Q: What chemical problem does this site on a fungal peptidylprolyl isomerase pose for a binder?

A: It mixes aromatic and aliphatic side chains with charged ones, many on loops. A binder has to cover the greasy surface while giving partners to the polar groups it takes away from water. Every structure and binding outcome here is a computed prediction, not a measurement.

Q: The target sequence is: MAGRLVQVARSSLRSTTTPLSYRSFIRTFTSSSPRMGVEVKNIADGDGKNFPKKGGTVTMHYVGTLANGTKFDSSRDRGKPFVTEIGIGRVIKGWDEGVPQLSLGQKAILVCSADYAYGPRGVPGAIPPNATLNFEVELLKIN

The starting design, a 72-residue minibinder, is: PSPAPSIGEIRELARYYIREIRRLKRRGKNEEAEKLIKFLLHKLQQFLSQAESEERAEMIRELLRIVRELRQ

This is the structural model for those sequences.
Amino acid sequence: MAGRLVQVARSSLRSTTTPLSYRSFIRTFTSSSPRMGVEVKNIADGDGKNFPKKGGTVTMHYVGTLANGTKFDSSRDRGKPFVTEIGIGRVIKGWDEGVPQLSLGQKAILVCSADYAYGPRGVPGAIPPNATLNFEVELLKIN
Amino acid sequence: PSPAPSIGEIRELARYYIREIRRLKRRGKNEEAEKLIKFLLHKLQQFLSQAESEERAEMIRELLRIVRELRQ
């Protein structure tokens, strides 16, 4: 069953020109996620009041996809939410910084740059090098 | 939906990544080792939440303890 981890699709290198003004647009390649860090794209509001605190426990559902849309992990497919302490380095940096921005009940996509996920090496057999990871998350419980 | 991994498969996965983490740390690649530690902790916690027996849960908790000690 480690085979699920070895079947992660590699992210493609894509060539594209980033539209900046004028002659500074001569770069012919850009990463699939030029942002450093985590971007939170709201899907459904939470209560707007209760937010995770550093070191607190969160219970959440998530679906993780690569930039090409390939699903690499899903708590929903397993039928059990994921529980972790947040903000203290037990999970990738994109979650540690992104999940505390969500209020109880919120559903959002966390777009985690490679640096905020698994970096230039990736995880052999599981996550490609330099992969931006998208997580559709739902914050079910705080503490 | 994929079937849950066996106890043996969980052990094999853990041994593989623990070896890689140790190799990275010996080479001074501490940030890369930390990323693999986070990956493995996440997977082990996921397997723990799905554990259907105390024998499986106990084995996974032991692996979690081992991996947490690698951070040091």
């Amino acid at each position: 069953m480690a085979g699920r981890l070895v079947q992660v699709a590699r992210s493609s290198l894509r060539s594209t020109t980033t539209p900046l003004s004028y002659r500074s647009f001569i770069r012919t390649f850009t990463s699939s996620s030029p942002r450093m860090g985590v971007e939170v794209k709201n899907i459904a509001d939470g209560d707007g009041k209760n937010f995770p605190k550093k070191g607190g426990t969160v219970t959440m559902h998530y679906v993780g996809t690569l930039a090409n849309g390939t699903k690499f992990d899903s708590s929903r497919d397993r039928g059990k939410p994921f529980v972790t302490e947040i903000g203290i380095g037990r999970v990738i940096k994109g979650w540690d910084e992104g999940v505390p921005q969500l209020s109880l009940g919120q559903k959002a996509i966390l777009v985690c740059s490679a640096d905020y996920a698994y970096g230039p090496r990736g995880v052999p057999g599981a996550i490609p090098p330099n992969a931006t990871l998208n997580f559709e998350v739902e914050l079910l419980k705080i503490n | 939906p994929s079937p849950a991994p066996s106890i043996g498969e969980i052990r094999e996965l853990a041994r593989y990544y623990i070896r890689e983490i140790r190799r990275l740390k010996r080479r001074g690649k501490n940030e890369e080792a930390e990323k693999l530690i986070k990956f493995l902790l996440h997977k082990l916690q996921q397997f723990l939440s799905q554990a259907e027996s105390e024998e499986r849960a106990e084995m996974i908790r032991e692996l979690l303890r081992i991996v947490r000690e690698l951070r040091q």

How do they meet?

A: Mostly through the binder's second helix. Each variant is built on the running best and compared with it.

Q: Binder Gln50, on that helix, rests against target Arg78. Does Gln50→Met make a weaker binder?

A: Yes, a far weaker one is predicted. No reliable bound arrangement emerges. Possibly a polar amide suits the charged arginine better than a thioether does.

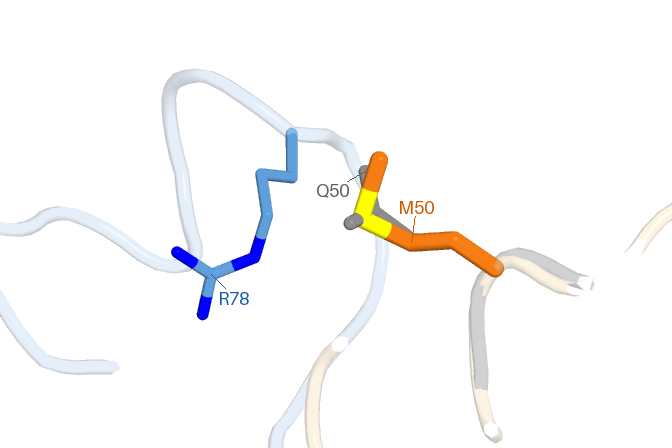
Gln50→Met beside target Arg78, with the old side chain gray, the new one orange and target residues blue. In every panel, a dashed line is a polar contact in that particular model; the text counts only contacts that most of the models share.

Q: Binder His42 hydrogen-bonds to target Tyr62 and lies against it, Phe82 and Trp95. Binder Arg71, in the tail, bonds to the target's Gly89 backbone. Would His42→Lys with Arg71→Tyr compromise the hold?

A: Yes, severely, by prediction, and the binder's placement becomes uncertain. Lysine may fit poorly among aromatic rings, but either substitution could be responsible.

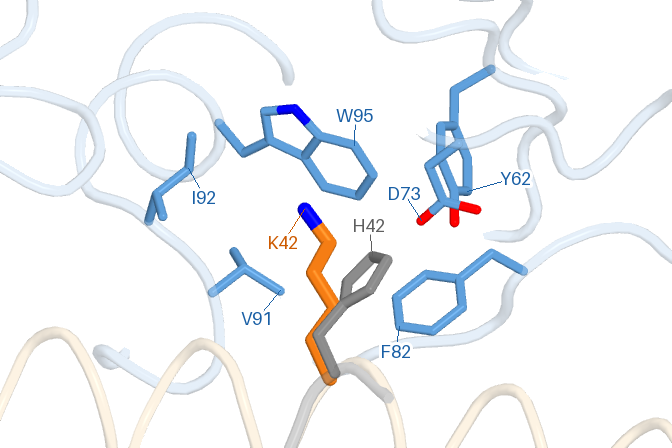
His42→Lys among target Tyr62, Phe82 and Trp95.

Q: Binder Ser49, on the second helix, makes a backbone hydrogen bond with target Lys80. Does Ser49→Asn leave affinity intact?

A: No, predicted affinity drops sharply, with no dependable pose. A backbone bond need not depend on the side chain, so perhaps the larger asparagine crowds this close approach.

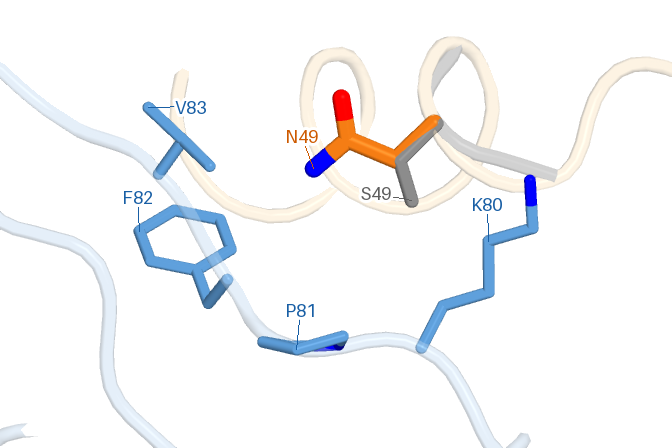
Ser49→Asn near target Lys80, Pro81 and Phe82.

Q: Earlier on that helix, binder Lys35 bonds to the target's Asp115 backbone and leans on Tyr118 and Gly119. Determine whether binding rises after Lys35→Arg.

A: Yes, predicted binding rises, and this variant becomes the running best. Arginine keeps the same partners, while binder Gln46 gains contact with target Phe82. The flat guanidinium, with more hydrogen-bond donors, may fit this loop better.

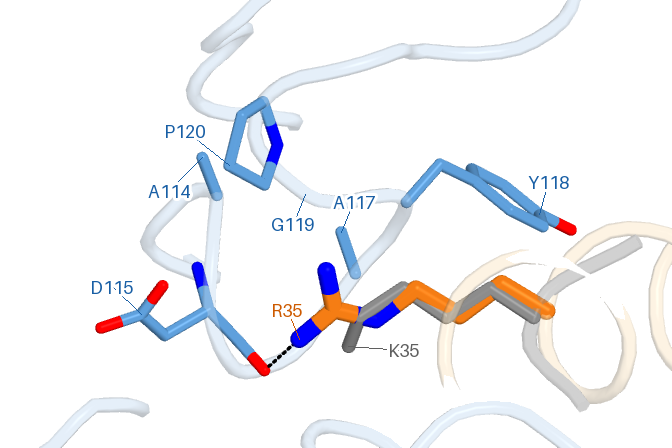
Lys35→Arg beside target Asp115, Tyr118 and Gly119.

Q: One turn along, binder Phe39 sits against target Tyr118, Val123 and Ala126, and Arg71 has its bond to Gly89. Do Phe39→Tyr and Arg71→Leu together weaken binding?

A: No, predicted binding is much stronger, and both are carried forward. Tyr39 keeps the same neighbors, and Leu71 only grazes Gly89. Binder Leu41 and Arg68 now meet target Arg90, while binder Leu24 leaves target Arg121. The binder may have settled differently, but neither substitution can be credited alone.

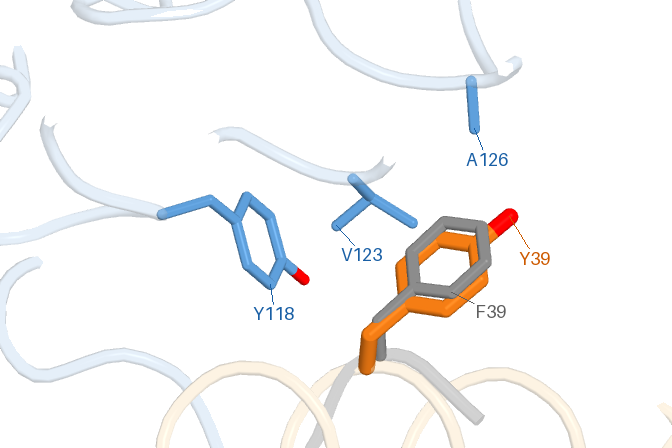
Phe39→Tyr against target Tyr118, Val123 and Ala126.

Q: Binder Gln46, on the second helix, hydrogen-bonds to target Arg78 and touches Phe82, and Gln50 also contacts Arg78. Would Gln46→Arg with Gln50→Trp loosen the grip?

A: Yes, the predicted grip is far worse, and no convincing complex forms. Positive charge beside Arg78 and a bulky indole are both plausible causes.

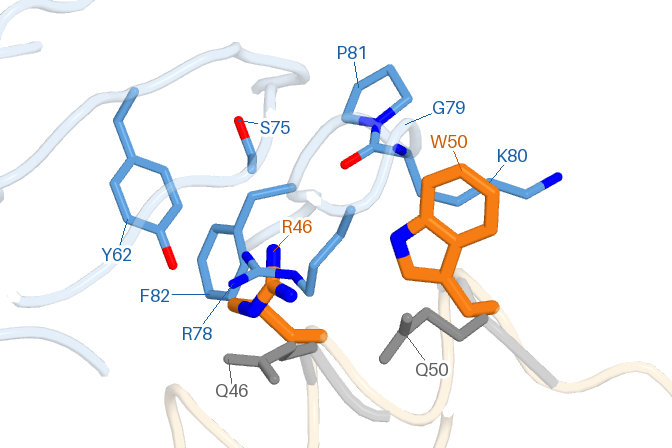
Gln46→Arg and Gln50→Trp around target Arg78 and Phe82.

Q: Does affinity survive Gln46→Glu, which alters that same partner of Arg78 and Phe82?

A: Yes, predicted affinity is about the same, and Gln46 stays. Glutamate forms a salt bridge with target Arg78 but also sits near target Asp73, so attraction and repulsion may cancel.

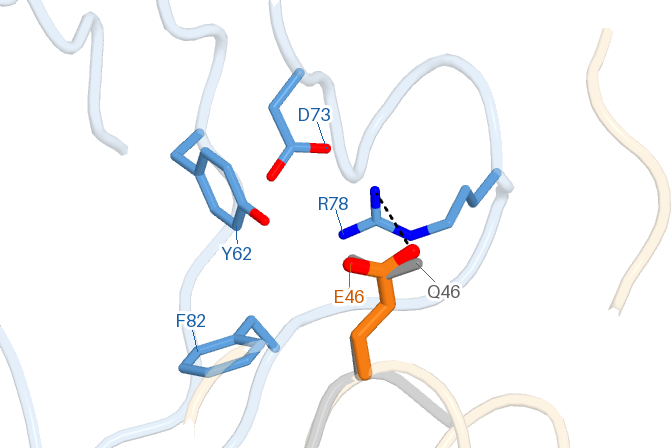
Gln46→Glu near target Asp73 and Arg78.

Q: Binder Ser2, in the opening loop, only brushes target Asp77 and Arg78. Does binding rise after Ser2→Phe?

A: No, it is predicted to fall. The ring finds no lasting partner, and binder Gln45 loses a hydrogen bond to the target's Val83 backbone. The contacts don't explain how that distant loss arises.

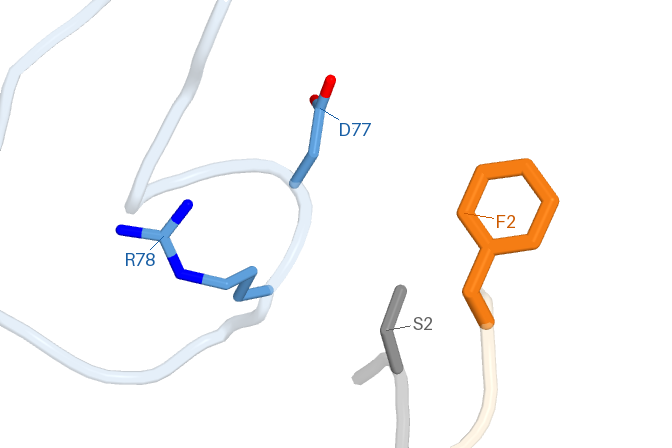
Ser2→Phe with target Asp77 and Arg78.

Q: Binder His42 sits among target Tyr62, Phe82 and Trp95, and Arg68, on the third helix, lies against the like-charged target Arg90. Do His42→Val and Arg68→Gln make a weaker binder?

A: Yes, much weaker in the prediction. Val42 keeps only Phe82, Gln68 hardly reaches Arg90, and Gln45 loses its Val83 bond. New hydrogen bonds from binder Tyr17 and Gln46 do not compensate. Valine probably underfills the aromatic pocket, though its effect is not isolated.

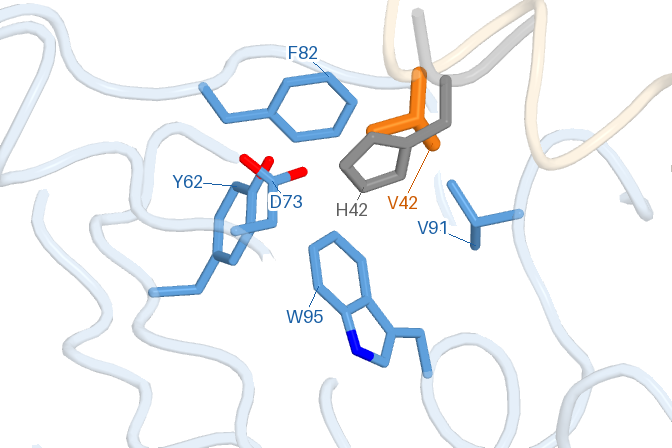
His42→Val among target Tyr62, Phe82 and Trp95.

Q: Binder Glu32, early in the second helix, forms a salt bridge with target Arg121, and Leu71 skims Gly89. Would Glu32→Trp with Leu71→Ser compromise the hold?

A: Yes, the expected hold is far poorer, and the binder has no settled position. Removing the charge pair is a likely cause, although the tail substitution could contribute.

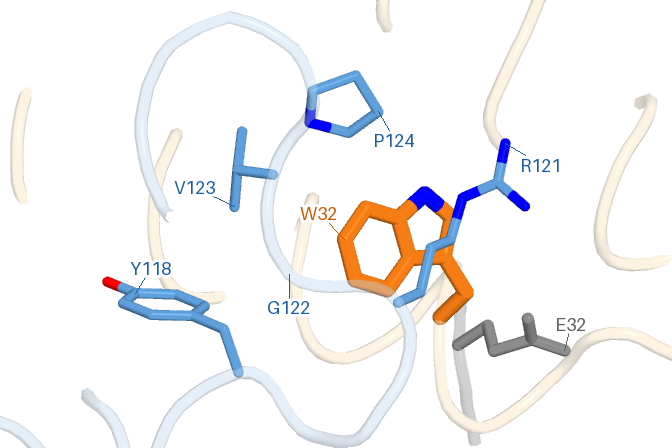
Glu32→Trp beside target Arg121 and Val123.

Q: Binder Pro1, at the chain's tip, lightly touches target Asp77 and Arg78. Does Pro1→Met leave affinity intact?

A: Yes, computed affinity is essentially unchanged, and the substitution is not kept. Methionine lies against Arg78, but contact from a presumably mobile terminus may be worth little.

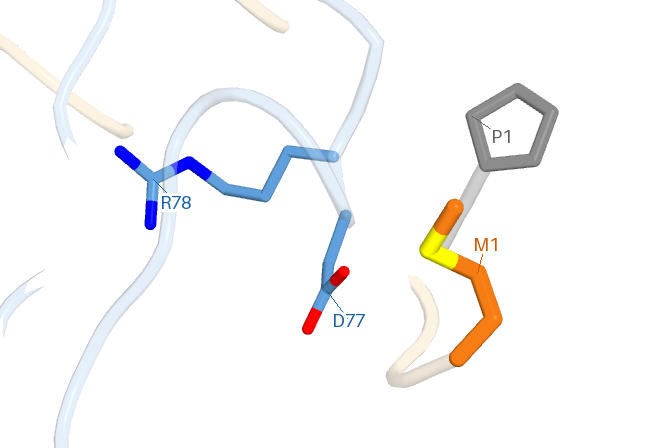
Pro1→Met near target Asp77 and Arg78.

Q: Binder Gln45, in the middle of the second helix, touches target Phe82 and bonds to the Val83 backbone, while Glu32 pairs with Arg121. Determine whether binding rises after Glu32→Trp with Gln45→Tyr.

A: No, predicted binding falls steeply. Trp32 still touches Arg121, without a salt bridge. Tyr45 keeps Phe82 but trades the backbone bond for one to target Arg90. Both variants carrying Trp32 fare badly, which suggests the charge matters, though neither tests it alone.

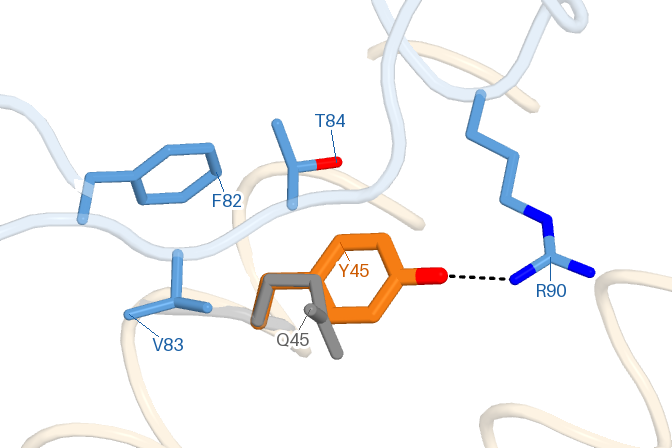
Gln45→Tyr near target Phe82, Val83 and Arg90.

Q: Does His42→Lys by itself, replacing the ring that meets target Tyr62, Phe82 and Trp95, weaken binding?

A: Yes, drastically in the model, leaving no trustworthy pose. Here the loss belongs to position 42 alone. Histidine probably supplies both a flat packing face and a well-placed hydrogen bond, a combination that neither lysine nor valine offers.

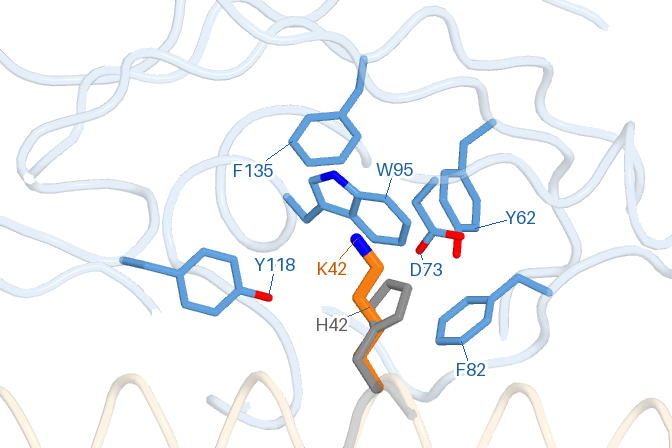
His42→Lys with target Tyr62, Phe82 and Trp95.

Q: Binder Arg68 presses against target Arg90 despite their shared charge. Would Arg68→His compromise the hold?

A: Unlikely; the predicted hold stays about level, and Arg68 remains. Histidine keeps the contact and adds a hydrogen bond to Arg90. Water may already soften the repulsion there, leaving little to gain.

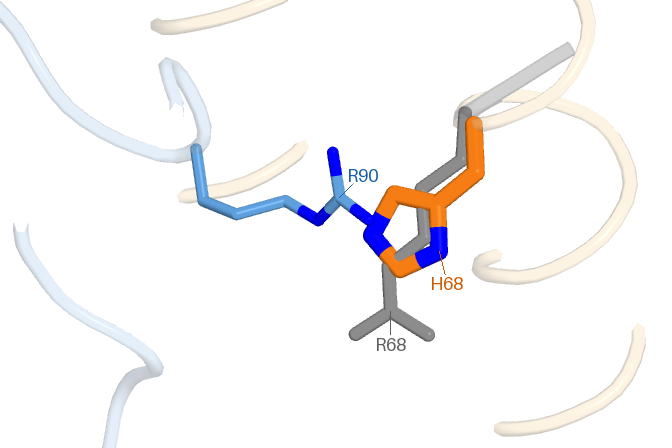
Arg68→His beside target Arg90.

Q: Binder Lys38, on the second helix, lies over target Gly89 and Val91, while Glu54, on the third, has no regular target partner. Do Lys38→Arg and Glu54→Ser preserve affinity?

A: Yes, predicted affinity is much the same, and neither is adopted. Arg38 adds a bond to the target's Val91 backbone and a salt bridge with Asp96. Ser54 stays clear of the target, and binder Glu32 loses its packing against Arg121. The new polar contacts may only repay the cost of shedding water.

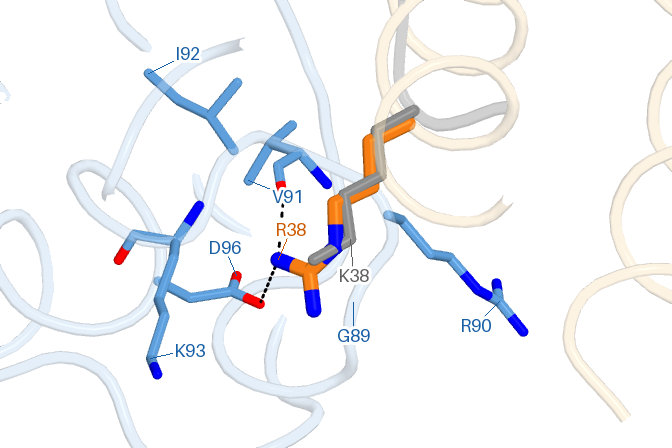
Lys38→Arg near target Gly89, Val91 and Asp96.

Q: Binder Tyr39 covers target Tyr118, Val123 and Ala126, and Gln46 engages Arg78 and Phe82. Does binding rise after Tyr39→Leu with Gln46→Ser?

A: No, it is predicted to fall a long way, with no credible docking. Both side chains shrink, so lost aromatic coverage, lost reach toward Arg78, or both may be to blame.

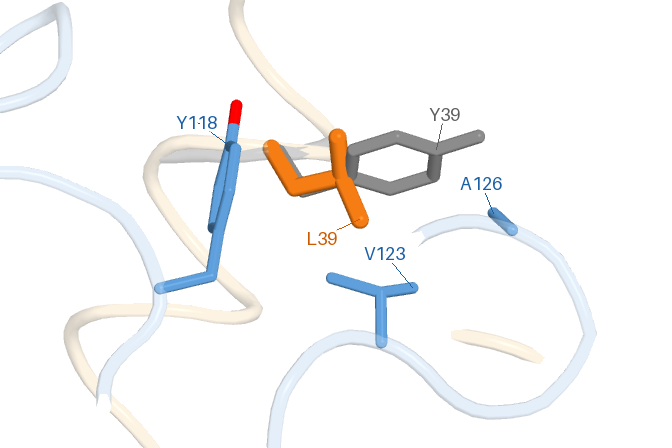
Tyr39→Leu beside target Tyr118, Val123 and Ala126.

Q: Does Arg68→Glu, reversing the binder's charge next to target Arg90, make a weaker binder?

A: Not weaker, just about equivalent by prediction, so the running best stands. A salt bridge with Arg90 does form. Since arginine, histidine and glutamate perform alike, charge at this position seems to matter little.

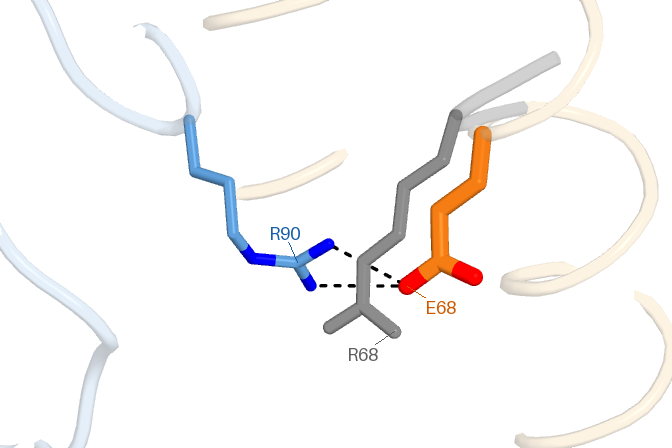
Arg68→Glu beside target Arg90.

Q: Binder Pro1 has only glancing contact with target Asp77 and Arg78, and Ile37, on the second helix, has no consistent partner. Would Pro1→Ser with Ile37→Arg compromise the hold?

A: Unlikely; the hold is predicted to tighten, and this becomes the running best. Ser1 remains marginal, while Arg37 reaches the target's Gly89 backbone with a hydrogen bond. That bond is a plausible source of the gain, but the substitutions are not separated.

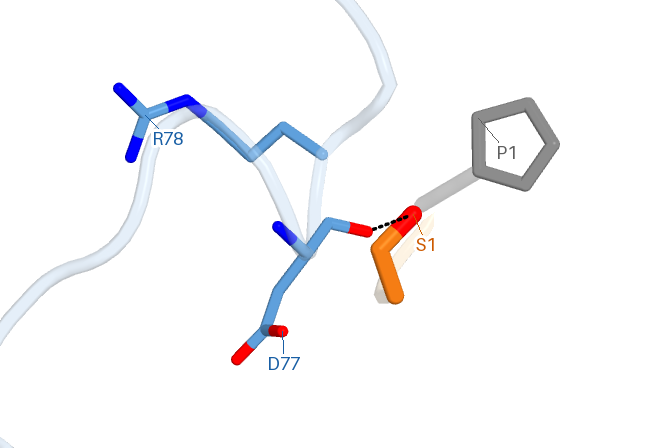
Pro1→Ser near target Asp77 and Arg78.

Q: Binder Leu64, on the third helix, makes no sustained contact with the target. Does Leu64→Glu leave affinity intact?

A: No, predicted affinity drops, and Leu64 is retained. Glutamate makes no lasting contact either, so the interface offers no explanation. Leucine may help hold the binder's helices together.

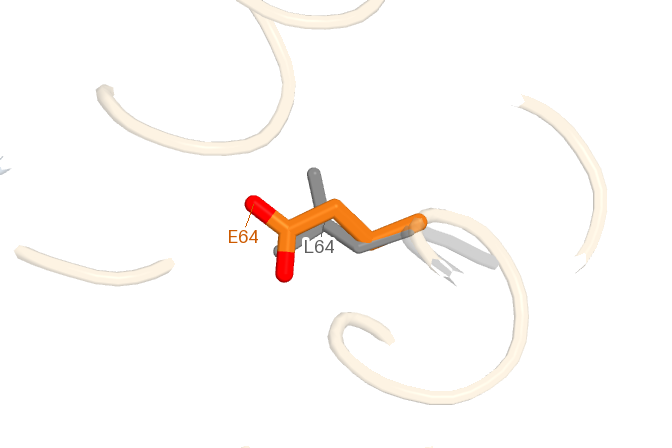
Leu64→Glu, with no target residue close enough to show.

Q: Which design is best overall?

A: The one carrying Pro1→Ser, Lys35→Arg, Ile37→Arg, Phe39→Tyr and Arg71→Leu, which is predicted to bind far better than the start and has a confidently modeled interface.

Its sequence is: SSPAPSIGEIRELARYYIREIRRLKRRGKNEEAERLRKYLLHKLQQFLSQAESEERAEMIRELLRIVRELLQ

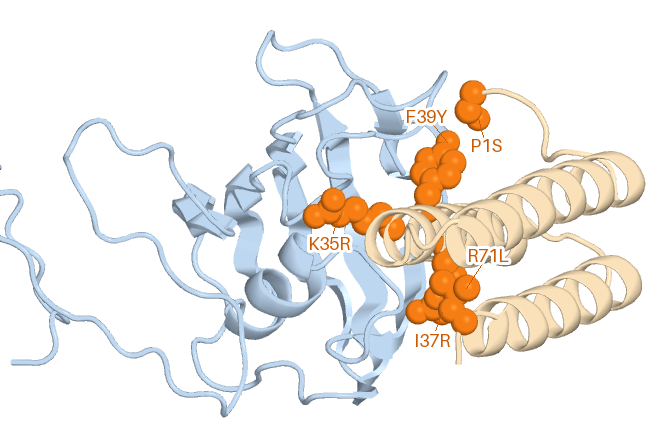
The final complex, with the target pale blue, the binder pale orange and side chains that differ from the start as orange spheres.

Q: What does this target want from a binder?

A: The predictions favor one helix laid across the site, with histidine at binder position 42 meeting target Tyr62, Phe82 and Trp95, and an aromatic ring at 39 covering Tyr118, Val123 and Ala126. Around these, they favor arginine at 35 for the target's Asp115 backbone and glutamine at 50 beside Arg78, with little serine at 49 and either glutamine or glutamate at 46.

From paired substitutions, and so less certainly, they favor glutamate at binder position 32 for target Arg121, arginine at 37 for the Gly89 backbone, glutamine at 45 for the Val83 backbone, and Tyr39 together with Leu71.

They disfavor replacing the binder's His42, enlarging Ser49, putting greasy side chains at 50, placing phenylalanine at 2 and swapping Leu64 for an acid. Extra salt bridges from 38, 46 or 68 bring no clear predicted gain, so a new charge pair is not in itself an improvement.